A tyrosine on a helix of the target, a protein adenylyltransferase, stands out in this site, with a leucine and a methionine beside it and acidic side chains further along.

Target sequence: MIFTIEEITKRTIPIAIKHGVNRLCLFGSYARNEASDDSDLDFIMDDGDVTSLIKYMSFVQDLEDEFKCHVDLVSSCSHNKEFLNKIKKDVVIIYER

Starting antibody Fv: VH: QVQLQESGPGLVKPSETLSLTCTVSGFIVSLHRWHWVRQAPGKGLEWLGVIIPSGLAGYNTPFTSRLTISVDTSKNQFSLKLSSVTAADTAVYYCARLKDGGNQHWGQGTLVTVSS VL: EIVLTQSPDFQSVTPKEKVTITCRASQSVGEYLHWYQQKPDQSPKLLIKHASYLISGIPSRFSGSGSGTDFTLTINSLEAEDAATYYCQQDRSFPITFGQGTKLEIK

Here is the predicted structure of the unmutated complex.
Amino acid sequence: MIFTIEEITKRTIPIAIKHGVNRLCLFGSYARNEASDDSDLDFIMDDGDVTSLIKYMSFVQDLEDEFKCHVDLVSSCSHNKEFLNKIKKDVVIIYER
Amino acid sequence: QVQLQESGPGLVKPSETLSLTCTVSGFIVSLHRWHWVRQAPGKGLEWLGVIIPSGLAGYNTPFTSRLTISVDTSKNQFSLKLSSVTAADTAVYYCARLKDGGNQHWGQGTLVTVSS
Amino acid sequence: EIVLTQSPDFQSVTPKEKVTITCRASQSVGEYLHWYQQKPDQSPKLLIKHASYLISGIPSRFSGSGSGTDFTLTINSLEAEDAATYYCQQDRSFPITFGQGTKLEIK
Repeated sequence: MIFTIEEITKRTIPIAIKHGVNRLCLFGSYARNEASDDSDLDFIMDDGDVTSLIKYMSFVQDLEDEFKCHVDLVSSCSHNKEFLNKIKKDVVIIYER
Repeated sequence: QVQLQESGPGLVKPSETLSLTCTVSGFIVSLHRWHWVRQAPGKGLEWLGVIIPSGLAGYNTPFTSRLTISVDTSKNQFSLKLSSVTAADTAVYYCARLKDGGNQHWGQGTLVTVSS
Repeated sequence: EIVLTQSPDFQSVTPKEKVTITCRASQSVGEYLHWYQQKPDQSPKLLIKHASYLISGIPSRFSGSGSGTDFTLTINSLEAEDAATYYCQQDRSFPITFGQGTKLEIK
């Protein structure tokens, strides 16, 4: 199943609020309108309240339950600054508190 | 093409540290969750732990004092170190990307024997 | 820790017959229960995710059912290639746990 960016945004916002993330953006194939039936949902967050492994996995699990597909969730605090700079041009802002 | 490959010594002496590396191709290692799973000869599967993109790791309860999982982004690898090993740590060790939405990716497994 | 108990531990089965393997969780895992097949000297292979969703490329003779604490893997017409050890696994809670395994052999 392929979601629209509008569907992703609407359905993700309540989950982002629940977990207290400061900012959530979509990147990857969905953000570029290149998604296929087997595409992952790729998100990058400014962590906010998502500060432990358990909180991280709970956030990922809620997202995967909502969309029934694999979710990659990257932190903006990641050490891979080159990657973070590359994706900036393609991100779609989902939520910011 | 995604591939995971375990590497490391096949023989480790008791009380020493077991050290394994998983080399990843087809994914950027720092963007995903990575798992270690082991299987003692003739026994079932045992989950050891996970590392997430932030660099935080979580470990199965018996291993919290002995196990470290880490990522080397420059080599696109993640690693396992298990200290103070005994014969009970003899097992096939698998690295894996476990996801519920599609294909899982497992290494082929590497046997590590703990013996004098 | 959530303990998964499989039944039976071993089963010797005639080709073409229906095989049923059960997995009982010590507390509810919802639908966060997955089934794997492992052949000798091979890595585990995911068959079914989320209790009942057949993985692409897995033969349709495999099916899963259940939720909460009681789960079933069914092979509707056993083929010789299905001789393997089968594991259930939960990821509802840390630590991730596997059942003890069910070994199927061909008569």

All structures and binding outcomes here were computed, not measured. Numbering is sequential along each chain, and the starting Fv served as the first lead.

In trial 1, heavy-chain p.Ser30His was predicted to reduce affinity. Serine had hydrogen-bonded to target Asn80. Histidine may have fitted less well, but the variant could not be placed reliably enough to tell.

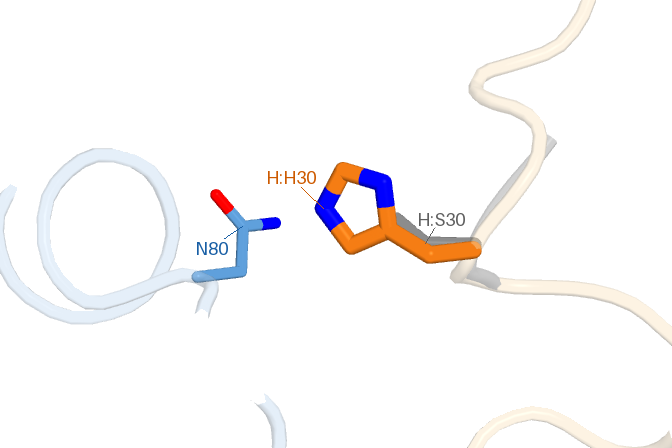
Heavy-chain p.Ser30His beside target Asn80, with the old side chain gray, the new one orange and target residues blue. The close-ups each come from a single predicted structure, whose polar contacts are dashed; a bond that most other predictions lack is treated as absent in the text.

For trial 2, heavy-chain p.Ile28Met, p.Arg33Asn and p.Arg97Tyr, the computed verdict was strongly unfavorable. Isoleucine had rested on target Phe83, Arg33 had engaged target Tyr56, Met57, Glu64 and Val71, and Arg97 had paired with target Asp40 and Asp72. No dependable complex emerged; losing the arginine that combined packing with charge pairing was one plausible cause.

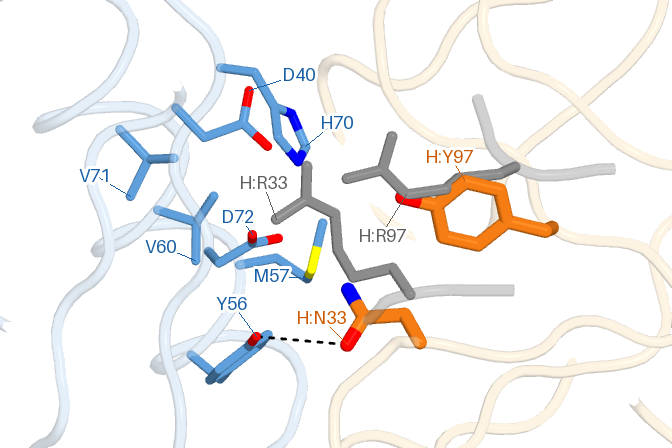
Heavy-chain p.Arg33Asn and p.Arg97Tyr with target Asp40, Tyr56, Met57 and Asp72.

With heavy-chain p.Val50Thr and light-chain p.Asp91Thr and p.Arg92Ser, modelled binding in trial 3 paralleled the current lead, which stayed. Packing on target Leu53 and hydrogen bonds to target Gln61 faded, suggesting that these particular contacts contributed little.

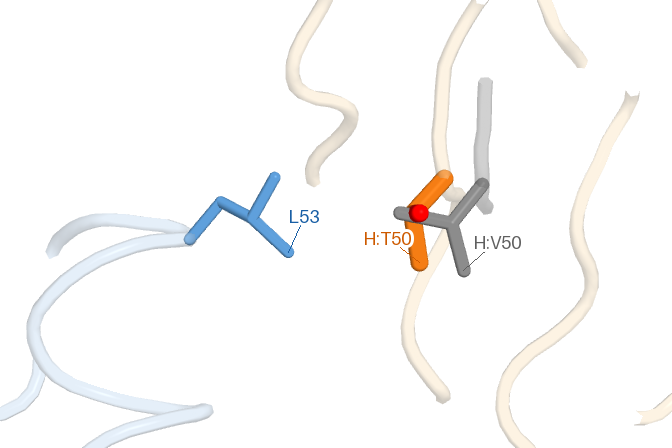
Heavy-chain p.Val50Thr beside target Leu53.

Predicted binding strength for trial 4, heavy-chain p.Pro53Met and p.Leu56Thr, seemed far lower. Proline had lain against target Tyr56 and leucine against target Ser52. Proline's rigidity may have shaped the loop, but the variant's placement was too uncertain to confirm this.

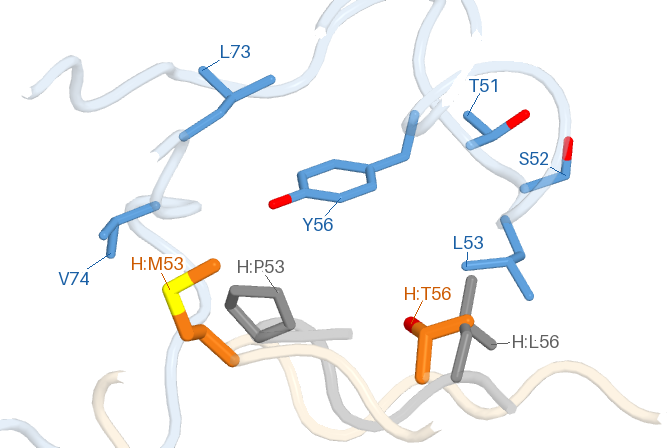
Heavy-chain p.Pro53Met and p.Leu56Thr with target Ser52, Leu53 and Tyr56.

In trial 5, light-chain p.Tyr32Arg was predicted to enhance affinity greatly, and the variant became the current lead. Tyrosine had packed against target Gln61 and hydrogen-bonded to target Asp65. Arginine packed against both, bonded to the Gln61 backbone and formed salt bridges with target Glu64 and Asp65. A long, positive side chain apparently suited this acidic helix.

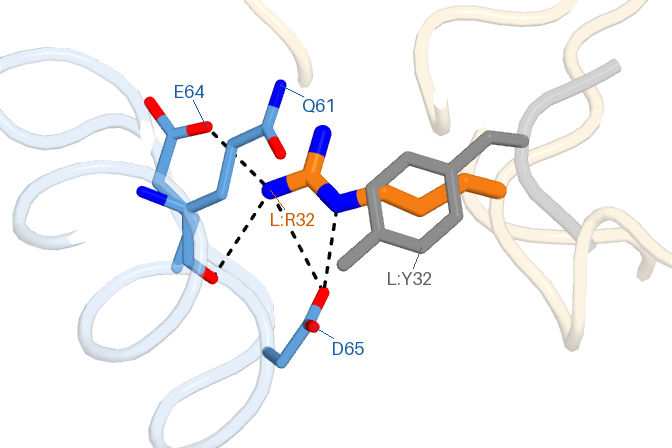
Light-chain p.Tyr32Arg with target Gln61, Glu64 and Asp65.

For trial 6, heavy-chain p.Ser30Tyr with light-chain p.Arg32His, the modelled verdict was strongly unfavorable. Tyrosine traded a backbone hydrogen bond to target His79 for packing against that residue and target Phe83. Histidine, shorter than arginine and mostly uncharged, lost both salt bridges, probably contributing to the decline.

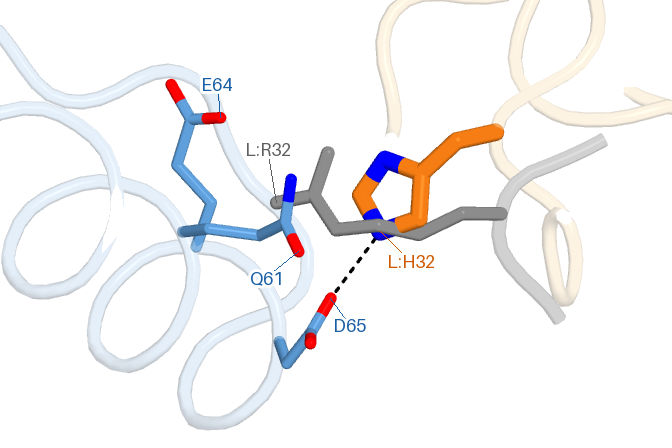
Light-chain p.Arg32His with target Gln61, Glu64 and Asp65.

With heavy-chain p.Ser30Ala, p.Arg97Leu and p.Asp100Arg, predicted binding in trial 7 matched the current lead, which was retained. Alanine lost the bond to target His79, and leucine the bridges to target Asp40 and Asp72. The new arginine turned repulsion from target Glu64 into a salt bridge, perhaps compensating.

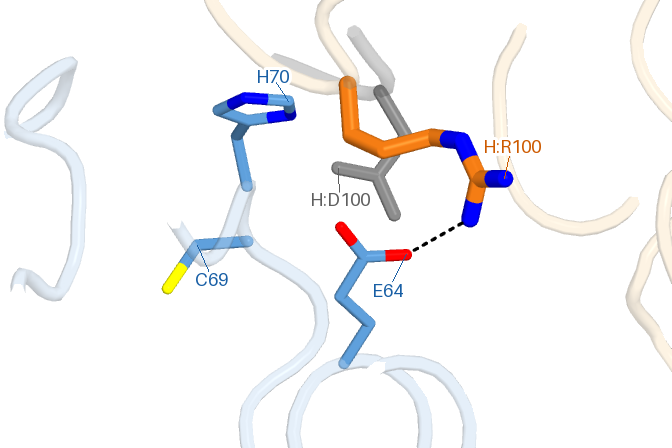
Heavy-chain p.Asp100Arg near target Glu64 and His70.

Computed binding strength for trial 8, heavy-chain p.Ile52Ala and p.Asp100Ile with light-chain p.Phe94Tyr, seemed lower. Alanine and tyrosine both lost contact with target Leu53, while the new isoleucine removed a negative charge near target Glu64 and a bond to target His70. Thinner hydrophobic packing may have outweighed any electrostatic relief.

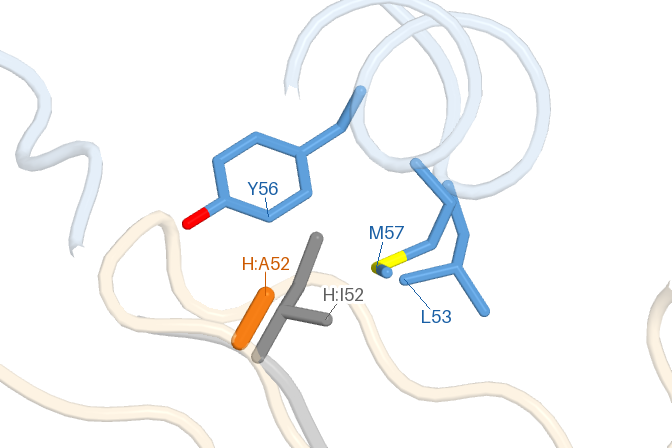
Heavy-chain p.Ile52Ala with target Leu53, Tyr56 and Met57.

In trial 9, heavy-chain p.Ser30Ala, p.Leu31Val and p.Ile52His were predicted to reduce affinity sharply. Leucine had covered target Val74, His79 and Phe83, and isoleucine target Leu53 and Tyr56. No trustworthy arrangement resulted, though shorter or more polar side chains plausibly suited these largely nonpolar patches poorly.

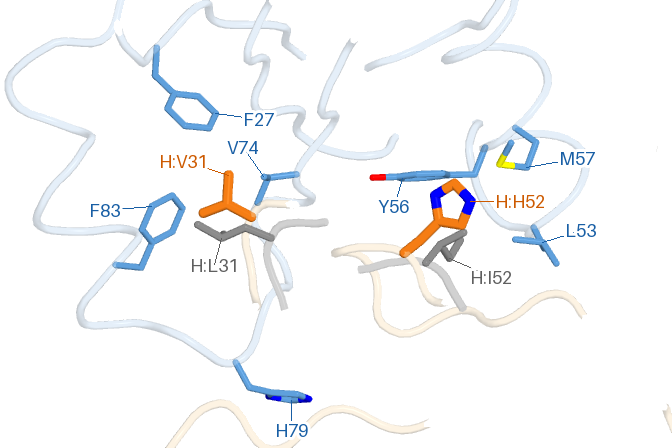
Heavy-chain p.Leu31Val and p.Ile52His with target Leu53, Tyr56, Val74 and Phe83.

For trial 10, heavy-chain p.Ile52Leu and p.Lys99Thr with light-chain p.Ile55Val, the predicted verdict was strongly unfavorable. Leucine still met target Leu53 and Tyr56, threonine lost the bridge to target Asp40, and the light-chain position made no lasting contact either way. Heavy-chain Pro53 slipped off target Tyr56, but the contacts did not clearly explain so large a drop.

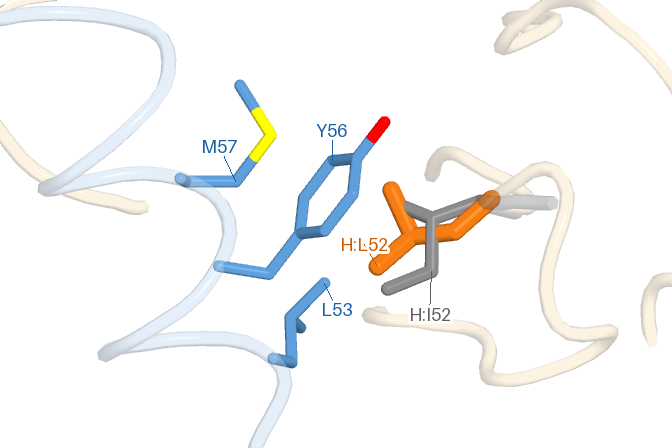
Heavy-chain p.Ile52Leu with target Leu53, Tyr56 and Met57.

With heavy-chain p.Lys99Ala and p.Gly101Ser and light-chain p.Phe94Leu, trial 11 outperformed the current lead in modelled binding, and all three were carried forward. Alanine gave up the bridge to target Asp40 but bonded through its backbone to target His70, and serine hydrogen-bonded to both. Leucine kept target Leu53 while releasing Met57. Small residues may have fitted the heavy-chain loop better, although no replacement was tested alone.

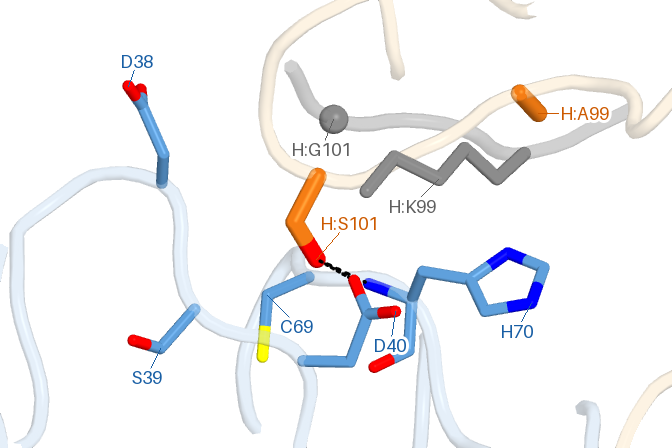
Heavy-chain p.Gly101Ser and p.Lys99Ala near target Asp40 and His70.

Expected binding strength for trial 12, light-chain p.Tyr53Glu, seemed lower. The ring had lain against target Lys68, which glutamate only grazed despite its opposite charge. Added negative charge may have been unwelcome near this generally acidic site.

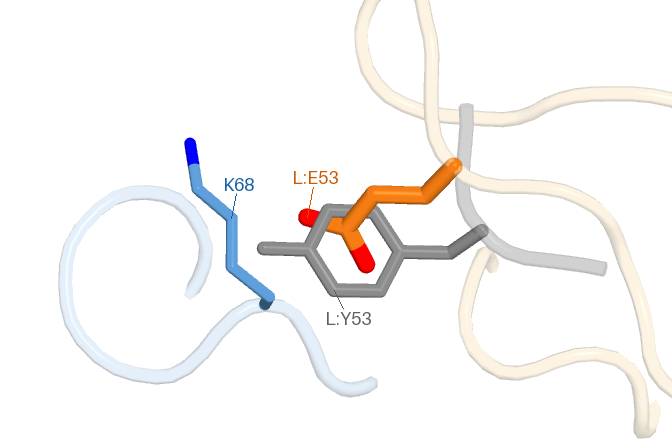
Light-chain p.Tyr53Glu beside target Lys68.

In trial 13, heavy-chain p.Gly102Ser with light-chain p.Tyr53Thr and p.Arg92Lys was predicted to be affinity-neutral and was not adopted. Serine gained hydrogen bonds to target Asp38, threonine lost target Lys68, and lysine preserved the bonds to target Gln61. Heavy-chain Ser101 lost its bonds, so gains and losses possibly cancelled.

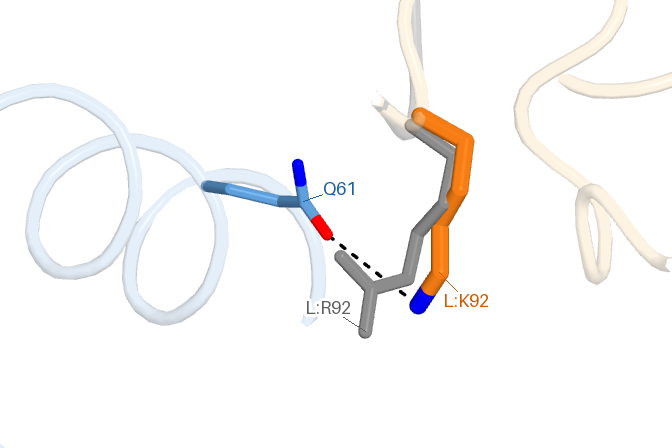
Light-chain p.Arg92Lys beside target Gln61.

For trial 14, heavy-chain p.His32Lys and p.Ser54Tyr with light-chain p.Ser56Tyr, the computed verdict was unfavorable. Lysine exchanged a hydrogen bond to target Asp72 for bridges to target Asp40, Asp42 and Asp72. Both serines had only brushed the target; the heavy-chain tyrosine reached target Asp47 and Ser75, while the other found no steady partner. These gains left the decline unexplained, though heavy-chain Ser101 lost its hydrogen bonds.

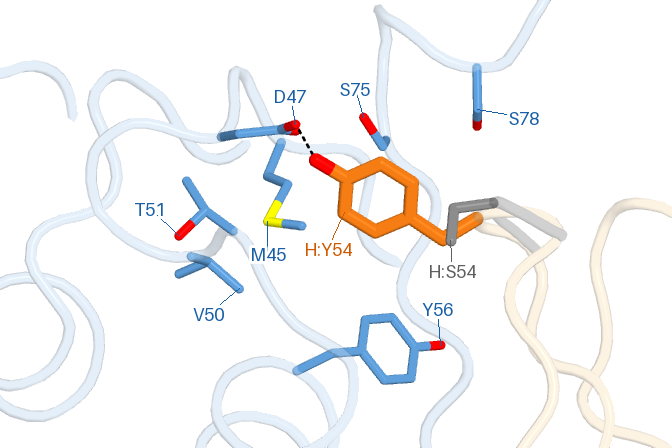
Heavy-chain p.Ser54Tyr with target Asp47, Ser75 and Ser78.

With heavy-chain p.Ile52Leu, p.Arg97Ala and p.Gly102Tyr, trial 15 fell far below the current lead in predicted binding. Alanine abandoned target Asp40, His70 and Asp72, while tyrosine settled against target Cys69 and His70. Leucine kept isoleucine's partners, yet its presence in another steep decline suggested that side-chain branching might matter.

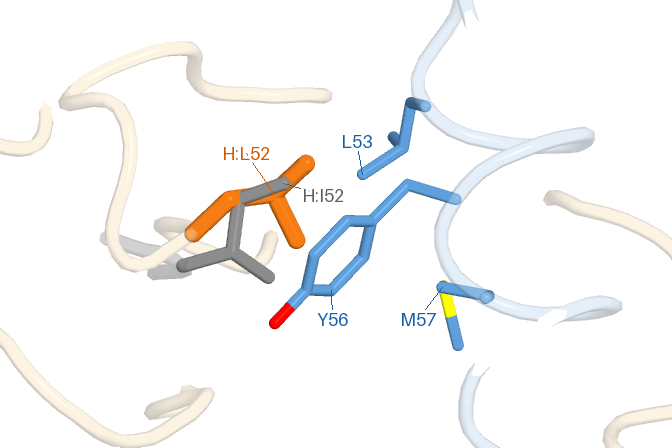
Heavy-chain p.Ile52Leu with target Leu53, Tyr56 and Met57.

Modelled binding strength for trial 16, the light-chain reversion p.Arg32Tyr, seemed far lower. Tyrosine still packed against target Gln61 and Asp65 but could not form arginine's salt bridges, and light-chain Glu31 lost its bridge to target Lys68. This reinforced the apparent preference for a flexible cation over a ring.

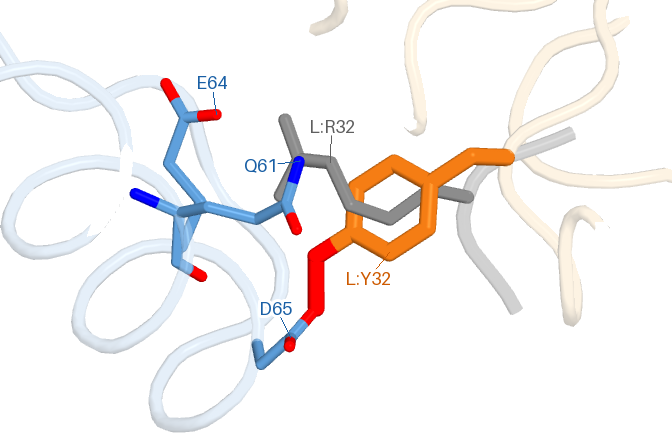
Light-chain p.Arg32Tyr with target Gln61, Glu64 and Asp65.

In trial 17, heavy-chain p.Asp100Ile with light-chain p.Ser56Asn was predicted to enhance affinity, and both joined the current lead. Isoleucine merely grazed target His70 but removed a negative charge near target Asp40. Asparagine, like serine, hardly reached target Asp38, whose backbone gained a bond from heavy-chain Asn103. Reduced repulsion plausibly helped, even as heavy-chain Ser101 lost its bonds, but the replacements were not separated.

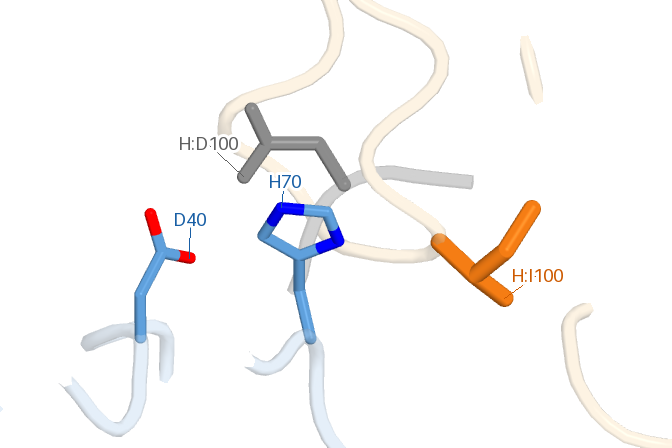
Heavy-chain p.Asp100Ile near target Asp40 and His70.

For trial 18, heavy-chain p.Arg97Tyr with light-chain p.Arg32Met and p.Tyr53Phe, the predicted verdict was neutral, leaving the current lead unchanged. Tyrosine replaced salt bridges with hydrogen bonds to target Asp40, His70 and Asp72, and phenylalanine kept target Lys68. Methionine retained arginine's packing without its charge, while light-chain Arg92 gained a bridge to target Asp62. Flexible packing and new polar contacts may have offset the lost bridges.

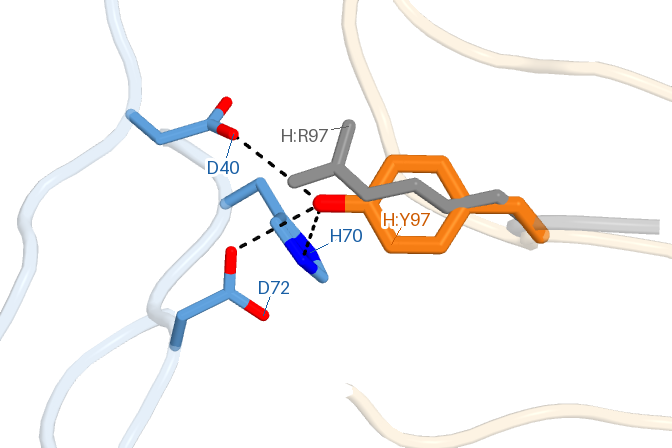
Heavy-chain p.Arg97Tyr with target Asp40, His70 and Asp72.

The best design overall came from trial 17 and was predicted to bind far better than the start. It carried heavy-chain p.Lys99Ala, p.Asp100Ile and p.Gly101Ser with light-chain p.Tyr32Arg, p.Ser56Asn and p.Phe94Leu.

Final sequence: VH: QVQLQESGPGLVKPSETLSLTCTVSGFIVSLHRWHWVRQAPGKGLEWLGVIIPSGLAGYNTPFTSRLTISVDTSKNQFSLKLSSVTAADTAVYYCARLAISGNQHWGQGTLVTVSS VL: EIVLTQSPDFQSVTPKEKVTITCRASQSVGERLHWYQQKPDQSPKLLIKHASYLINGIPSRFSGSGSGTDFTLTINSLEAEDAATYYCQQDRSLPITFGQGTKLEIK

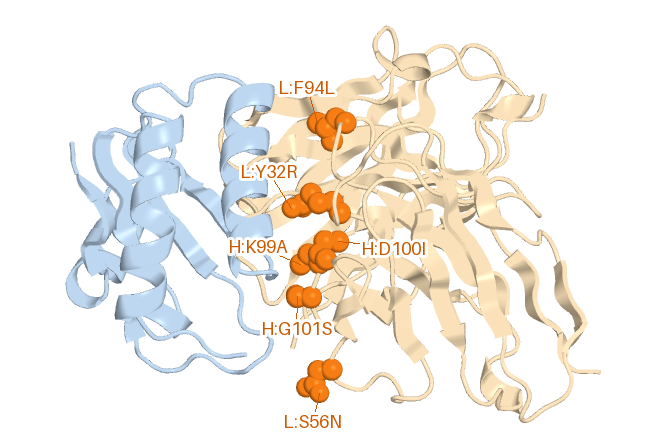
The final complex, target pale blue and binder pale orange, with side chains that differ from the start as orange spheres.

The predictions most clearly favored arginine at light-chain position 32, facing target Glu64 and Asp65, although methionine was tolerated in combination. Mostly on the evidence of grouped replacements, they also favored keeping heavy-chain Leu31, Ile52 and Pro53 against the target's nonpolar patches, and heavy-chain Arg33 spanning target Tyr56 and Glu64. Near target Asp40, His70 and Asp72, they preferred uncharged residues at heavy-chain positions 99 to 101, while heavy-chain Arg97 appeared replaceable when other polar contacts compensated. They argued against rings at heavy-chain position 30 or light-chain position 32, glutamate at light-chain position 53, and even conservative changes to heavy-chain Ile52.